Mutating an antibody Fv against a DUF4031 domain-containing protein

The starting design was an antibody Fv of 229 residues, modelled with loops from both chains against a largely helical face of its target, a DUF4031 domain-containing protein. Every structure and every verdict on binding here came from prediction rather than measurement.

Target sequence: MTVYIDPPAWPGHGRMWSHLVSDASFDELHAFAARLGVPRRAFERDHYDIPEHRYADAVRAGAVEVGSREVVRLLRAAGLRRRKGRAQRRSS

Starting design: VH: QVQLVQSGAEVKKPGASVKVSCKAFGYTFTDYFIHWVRQAPGQGLEWVGWIYPEAGYTNYAQKFQGRVTMTRDTSISTAYMELSRLRSDDTAVYYCARASPDDYWTTALLYWGQGTMVTVSS VL: DIQMTQSPSSVSASVGDRVTIACRASQSIDDFLNWYQQRPGKAPQLLIYAATKLQSGVPSRFSGSGSGTDFTLTINSLQPEDFATYYCQQSFSRPYTFGGGTKLEIK

Backbone model:
Amino acid sequence: MTVYIDPPAWPGHGRMWSHLVSDASFDELHAFAARLGVPRRAFERDHYDIPEHRYADAVRAGAVEVGSREVVRLLRAAGLRRRKGRAQRRSS
Amino acid sequence: QVQLVQSGAEVKKPGASVKVSCKAFGYTFTDYFIHWVRQAPGQGLEWVGWIYPEAGYTNYAQKFQGRVTMTRDTSISTAYMELSRLRSDDTAVYYCARASPDDYWTTALLYWGQGTMVTVSS
Amino acid sequence: DIQMTQSPSSVSASVGDRVTIACRASQSIDDFLNWYQQRPGKAPQLLIYAATKLQSGVPSRFSGSGSGTDFTLTINSLQPEDFATYYCQQSFSRPYTFGGGTKLEIK
């Protein structure tokens, strides 16, 4: 089970962002993100968006650096790919 | 309206432990980190650590590692900070705080408890 | 840890004055700087986040500027209720350190 991160090359809200994904489960991903100080409510369909200043923290915590095209392949291979616009369930 | 309500003042002797509570109102307790910040009399603010109530994960400033334990009880929306092996220089007001809902990555502490005075004296 | 240095440690000013308070980080923190006001006997209150963004409900006479290592809080047209201590805080990396504070005294 491995968590992956792509380079912080995605612009938004005046910052640059990475995608944090799991090759195994959303539960693994949620636990990893929480250890970085990223709350569950920041989950976006199949990933977390990680701002550039936290990228190094994610790598130190064990996220494996990959290219952005590989992120999509990893999600598909794990059966975790979710289409844009699909509503996410939240813990009550 | 978000509110954090803390337990009352404590007087302790050196070597004892203290446990401060922080009860959350007006939001989903498990959705947000709770930060702990202290302030010695006449001095500045010092970040102690945080807890994520959903999973119970914690992070402590290195200065407090090994002496601080942060816990929570999600059934009563309450966070706790316990500080052990107290010294006179642990005398401070201890605050719990929660970040803004829209800007979690800036860790801007918008909602604060009223503070709990902990006095350590022999 | 990232050290945050505030200056001055105290300042006296008159109602209507413009006051500036400086905060310097020991390394670049981009715009991850927050400003708080603390009145005597009260918890801190958030004024400015992300270096320049005014928190909802905070009077427009407060403004923040800077990025990287050098930051400024400005109070235009000082009011009697602005008598307080002001703290900067970096939120770039843990531990989220605070500056030493600046006590603003009204003449």

Residues are numbered sequentially along each chain, not by an antibody scheme. Heavy-chain Phe33, Trp50, Tyr52 and Tyr57 covered the target from Ala31 to Pro39, where a helix ends in a loop. Heavy-chain Glu54 paired with target Arg40, while Tyr104 and Trp105 of CDR-H3 lay around target Arg41 and Trp17, respectively. The light chain met target Arg15, His53 and Arg54. Each variant was compared with its parent, the best design up to that point.

Mutating light-chain Phe92 to Gln, in CDR-L3, left computed binding about the same. Glutamine lay against target His53 as phenylalanine had, with some reshuffling of heavy-chain contacts, so an aromatic ring did not seem essential here. The parent kept Phe92.

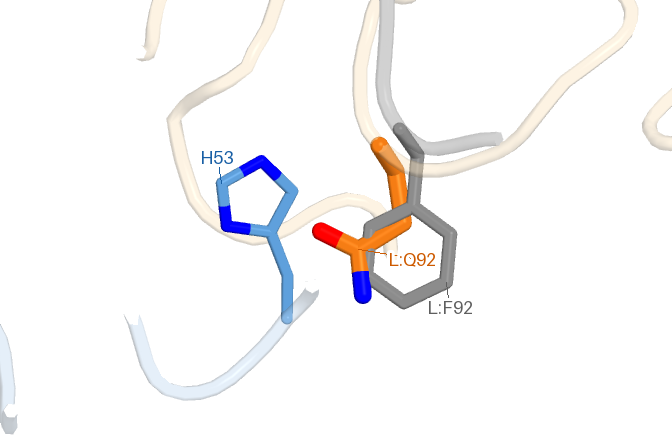
Light-chain Phe92 to Gln beside target His53, with the old side chain in gray, the new one in orange and target residues in blue. Each close-up shows one of several predicted models, with close polar atoms joined by dashes; the text goes by what most predictions agree on, which may be fewer bonds.

The variant with light-chain Ser91 to Glu ranked lower. This CDR-L3 serine had only grazed target His53 and Arg54. The variant could not be placed reliably on the target, so its contacts offered no explanation, and serine stayed.

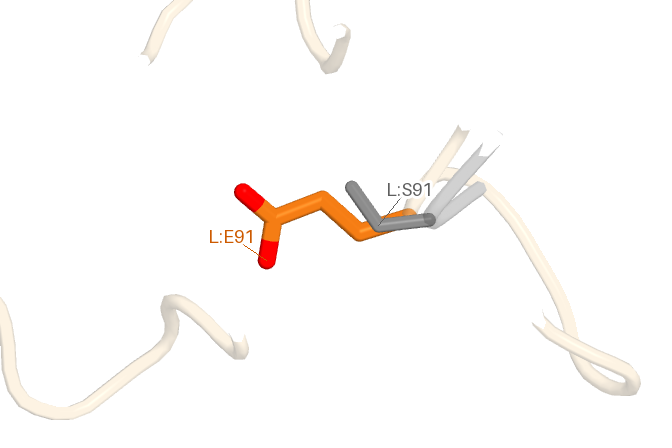
Light-chain Ser91 to Glu, with no target residue near enough to be drawn.

With heavy-chain Tyr57 to Arg, in CDR-H2, computed binding went down sharply. The tyrosine had rested along the target helix at Ala31, Ala34 and Arg35. No dependable model of the new complex emerged, but replacing a flat ring with a positive charge near Arg35 was plausibly unfavorable. The mutation was dropped.

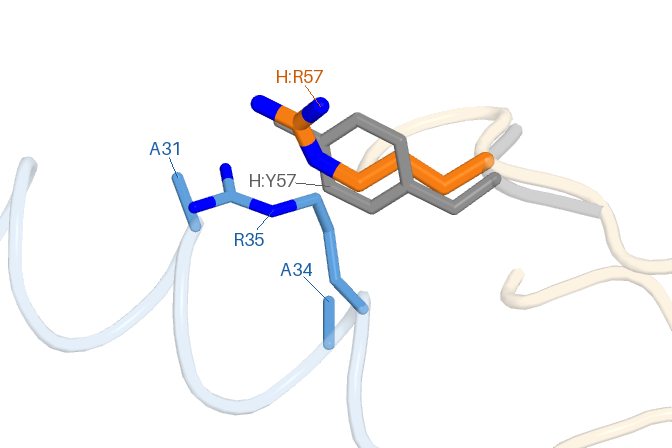
Heavy-chain Tyr57 to Arg, with target Ala31, Ala34 and Arg35.

Heavy-chain Phe33 to Tyr, in CDR-H1, was expected to enhance affinity. The ring still covered target Gly37, Val38 and Pro39, and the residue now also hydrogen-bonded to the backbone of Ala34, Gly37 and Val38. Backbone groups are often left unpaired where a helix ends, which probably suited the added hydroxyl. This variant became the parent.

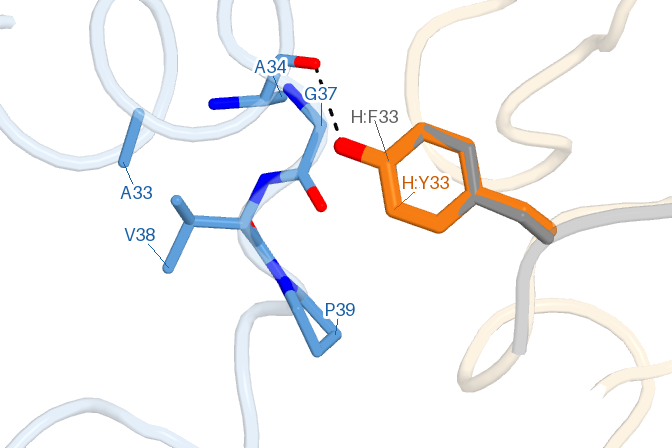
Heavy-chain Phe33 to Tyr, with target Ala33, Ala34, Gly37, Val38 and Pro39.

Changing light-chain Phe32 to Leu, in CDR-L1, sent computed binding up. Phenylalanine had touched target Arg15 and His53, whereas leucine touched only His53. Nearby, the backbone of light-chain Phe92 gained a hydrogen bond to target Arg54, so the smaller side chain may have let the light chain settle more snugly. Leu32 was carried forward alongside heavy-chain Tyr33.

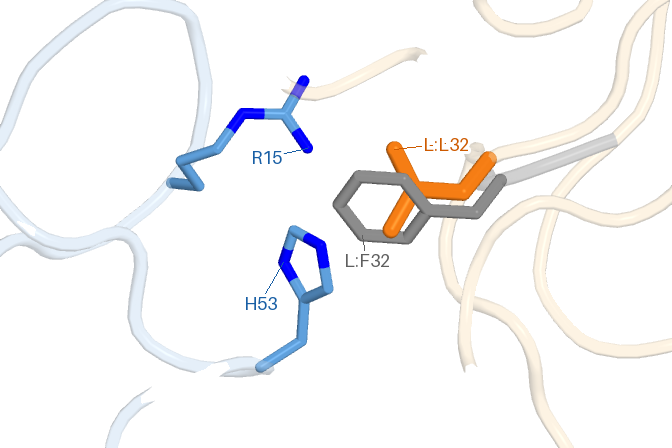
Light-chain Phe32 to Leu, with target Arg15 and His53.

Heavy-chain Tyr33 to His ranked lower than this parent. Histidine kept the hydrogen bond to the backbone of target Ala34 and still touched Gly37, but lost the bonds to Gly37 and Val38 and the contact with Pro39. Heavy-chain Tyr52 and Glu54 also let go of target Arg40. The smaller ring apparently filled the site less well, and tyrosine was retained.

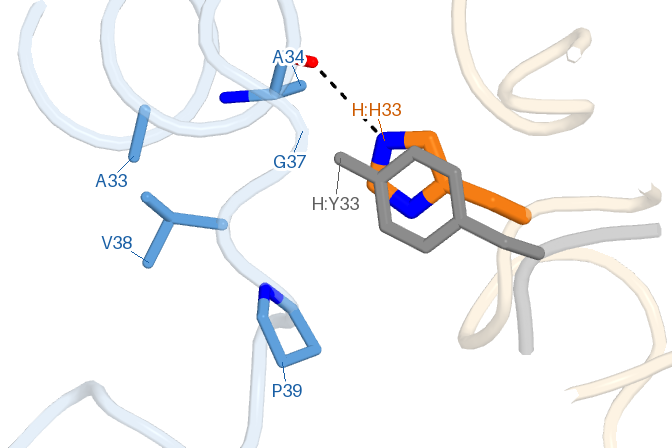
Heavy-chain Tyr33 to His, with target Ala33, Ala34, Gly37, Val38 and Pro39.

Light-chain Asp31 to Pro, in CDR-L1, was expected to reduce affinity greatly. Aspartate had formed a salt bridge with target Arg15, while proline made no lasting contact. Losing the charge pair was a likely cause, although proline also restricts the backbone and may have disturbed the loop. Asp31 remained.

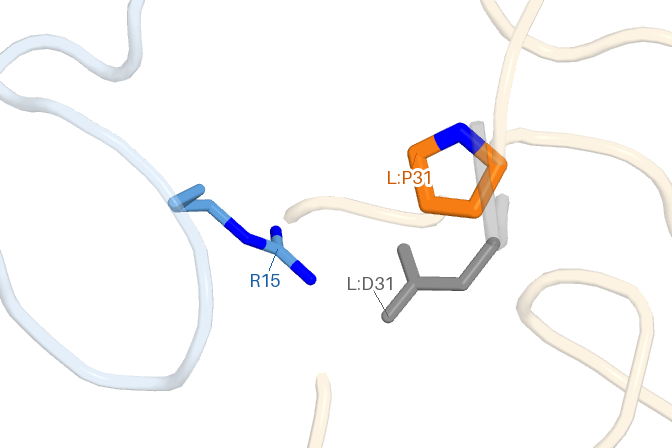
Light-chain Asp31 to Pro, with target Arg15.

On mutating light-chain Arg94 to Tyr, in CDR-L3, computed binding went up substantially. Arginine had only brushed target Arg35 and Asp57. Tyrosine lay against target Arg54 and hydrogen-bonded to the backbone of Leu36. Elsewhere, heavy-chain Trp50 and Tyr104 gained contact with target Arg35 and Arg41, respectively, while heavy-chain Tyr33 and Tyr52 gave up some of their hold on the Gly37 to Pro39 loop. A neutral ring with a polar tip probably suited this arginine-rich patch better than another positive charge. The variant became the new parent.

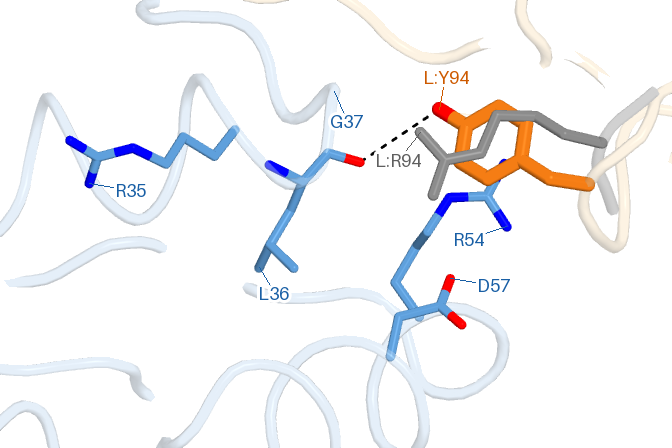
Light-chain Arg94 to Tyr, with target Arg35, Leu36, Gly37, Arg54 and Asp57.

Heavy-chain Tyr57 to Trp gave a lower-ranking variant. In the parent, tyrosine touched target Ala31, Ala34 and Arg35 and by now also hydrogen-bonded to Arg35. Tryptophan stayed against Ala34 and Arg35 but lost both Ala31 and the hydrogen bond. A larger ring seemed no substitute for that fit, so it was not adopted.

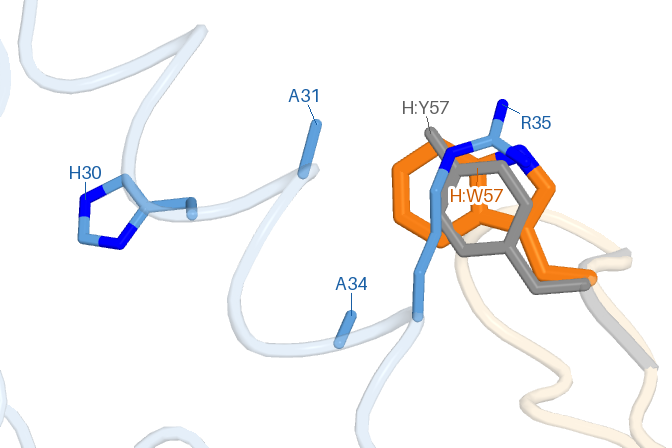
Heavy-chain Tyr57 to Trp, with target His30, Ala31, Ala34 and Arg35.

Heavy-chain Tyr33 to Gln drove computed binding far down. Tyrosine had been nestled against target Ala34 and Gly37, bonded to the Ala34 backbone, whereas glutamine offered only a hydrogen bond to the Gly37 backbone. Heavy-chain Trp50 and Tyr57 lost contacts with the helix, and although heavy-chain Tyr52 and Glu54 engaged target Arg40, this did not compensate. Hydrogen bonding without a ring appeared insufficient, and the parent stood.

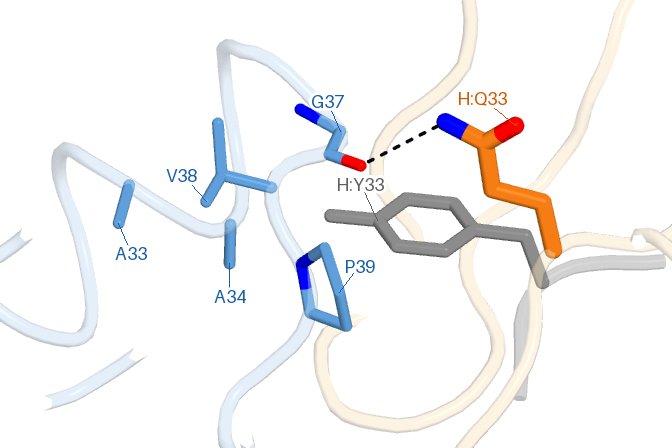
Heavy-chain Tyr33 to Gln, with target Ala33, Ala34, Gly37, Val38 and Pro39.

Light-chain Tyr94 to Leu was expected to reduce affinity. Leucine scarcely reached target Arg54 and made no bond to the Leu36 backbone, and heavy-chain Tyr104 lost contact with target Arg41. This suggested that tyrosine had contributed more than the removal of a positive charge, and it was kept.

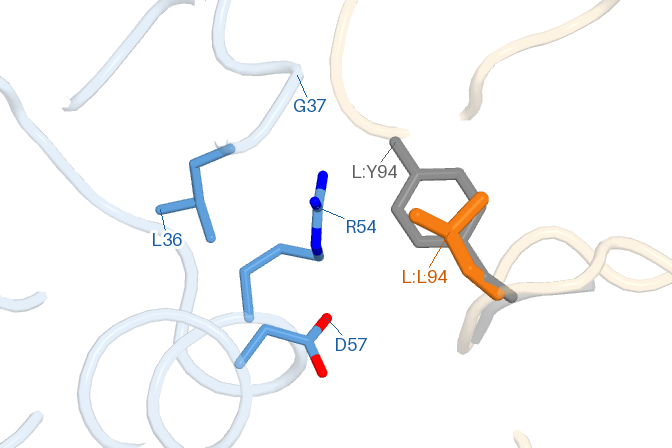
Light-chain Tyr94 to Leu, with target Leu36, Gly37, Arg54 and Asp57.

The variant carrying heavy-chain Tyr104 to Arg, in CDR-H3, ranked far lower. Tyrosine had lain across target Pro39, Arg41 and Ala42. Arginine lost Pro39 but added a hydrogen bond to the Arg41 backbone and a salt bridge with target Glu44. Meanwhile, the backbones of light-chain Ser91 and Phe92 lost their hydrogen bonds to target Arg54. The new polar contacts apparently could not repay the loss of the ring and those more distant bonds, and the variant was set aside.

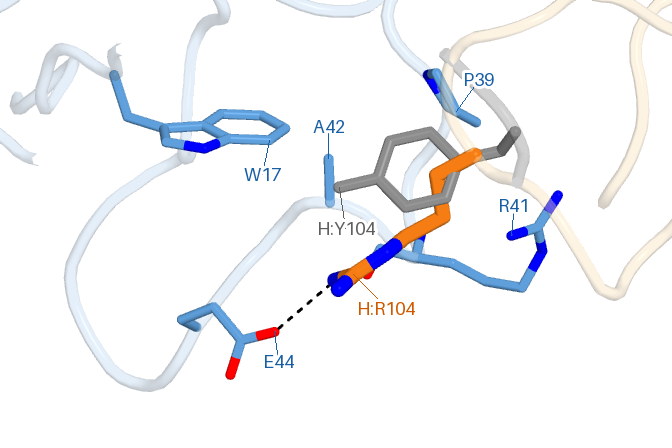
Heavy-chain Tyr104 to Arg, with target Trp17, Pro39, Arg41, Ala42 and Glu44.

For heavy-chain Tyr33 to Ala, the prediction was a large reduction in affinity. Alanine kept no stable contact where tyrosine had met target Ala34 and Gly37. Hydrogen bonds also vanished between heavy-chain Tyr57 and target Arg35, and between light-chain Ser91 and Phe92 and target Arg54. Tyr33, which stayed, may therefore have helped to seat both chains.

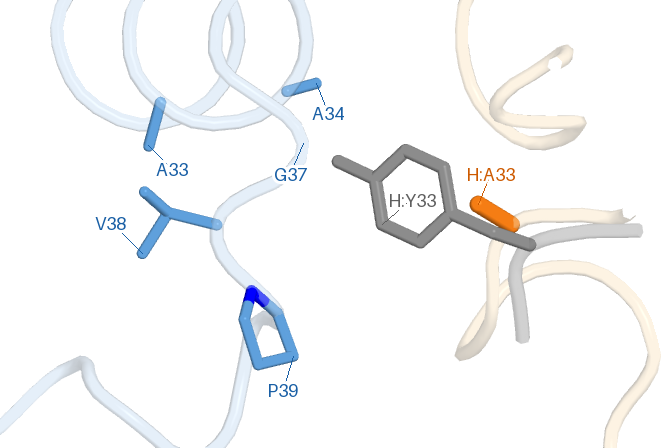
Heavy-chain Tyr33 to Ala, with target Ala33, Ala34, Gly37, Val38 and Pro39.

With light-chain Leu32 to Asn, computed binding fell steeply. Asparagine preserved leucine's contact with target His53 and even added a hydrogen bond to Arg15, so the contacts did not explain the result. One possibility was the cost of partly burying a polar amide where leucine and phenylalanine had been nonpolar. The parent kept leucine.

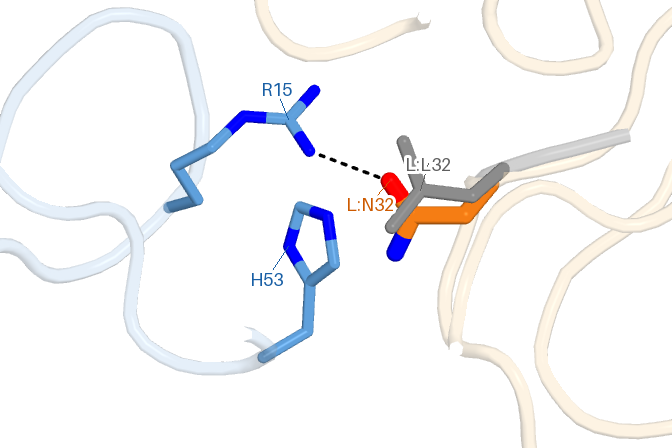
Light-chain Leu32 to Asn, with target Arg15 and His53.

Heavy-chain Tyr104 to Phe ranked lower. Phenylalanine covered target Pro39, Arg41 and Ala42 just as tyrosine had, but neighboring heavy-chain Trp105 traded target His13 and Arg15 for Val38 and Arg54. The hydroxyl may have influenced how CDR-H3 sat, though the contacts showed no direct role for it. Tyrosine was retained.

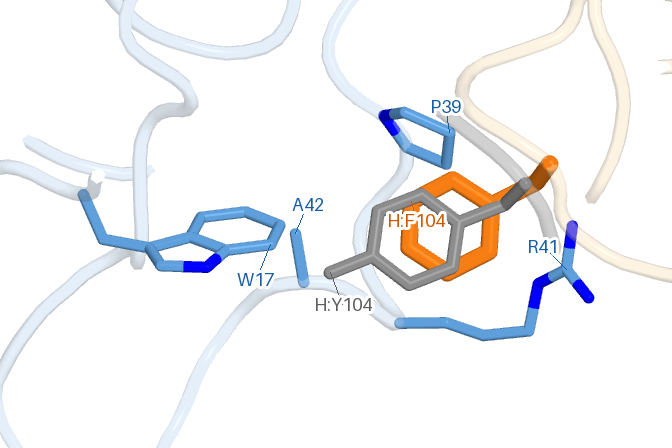
Heavy-chain Tyr104 to Phe, with target Trp17, Pro39, Arg41 and Ala42.

The best design overall combined heavy-chain Phe33 to Tyr with light-chain Phe32 to Leu and Arg94 to Tyr. It ranked far higher than the starting design, and its interface was predicted with confidence.

Final design: VH: QVQLVQSGAEVKKPGASVKVSCKAFGYTFTDYYIHWVRQAPGQGLEWVGWIYPEAGYTNYAQKFQGRVTMTRDTSISTAYMELSRLRSDDTAVYYCARASPDDYWTTALLYWGQGTMVTVSS VL: DIQMTQSPSSVSASVGDRVTIACRASQSIDDLLNWYQQRPGKAPQLLIYAATKLQSGVPSRFSGSGSGTDFTLTINSLQPEDFATYYCQQSFSYPYTFGGGTKLEIK

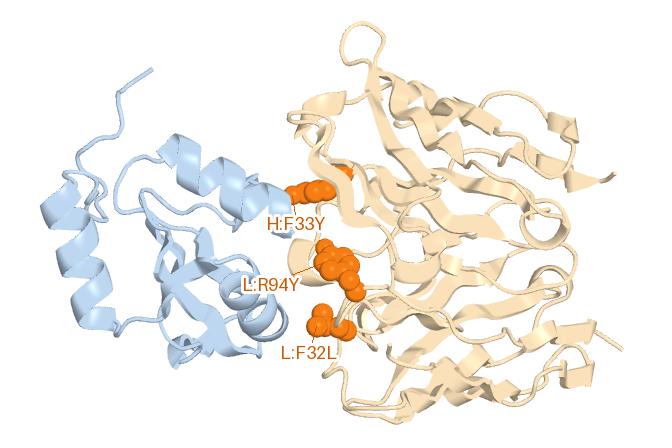
The whole final complex, with the target in pale blue, the binder in pale orange and the side chains that differ from the start as orange spheres.

Against this target, the predictions favored tyrosines that combined ring contact with a hydrogen bond near the end of the target helix: heavy-chain Tyr33 at target Ala34 and Gly37, heavy-chain Tyr57 along Ala31, Ala34 and Arg35, and light-chain Tyr94 between Leu36 and Arg54. They also favored tyrosine at heavy-chain position 104, over target Pro39, Arg41 and Ala42, a compact nonpolar side chain at light-chain position 32, beside target His53, and aspartate at light-chain position 31, opposite target Arg15. Light-chain position 92 accepted either phenylalanine or glutamine in the starting design.

The predictions argued against arginine at heavy-chain positions 57 and 104 or light-chain position 94, and against smaller or ringless replacements for the key tyrosines. Even the other aromatic residues tried at the heavy-chain sites fell short. In the light chain, proline at 31, asparagine at 32 and glutamate at 91 were also disfavored. Added polar contacts went with better computed binding when nonpolar contact was kept or gained, and did not make up for replacing a well-fitted ring or leucine.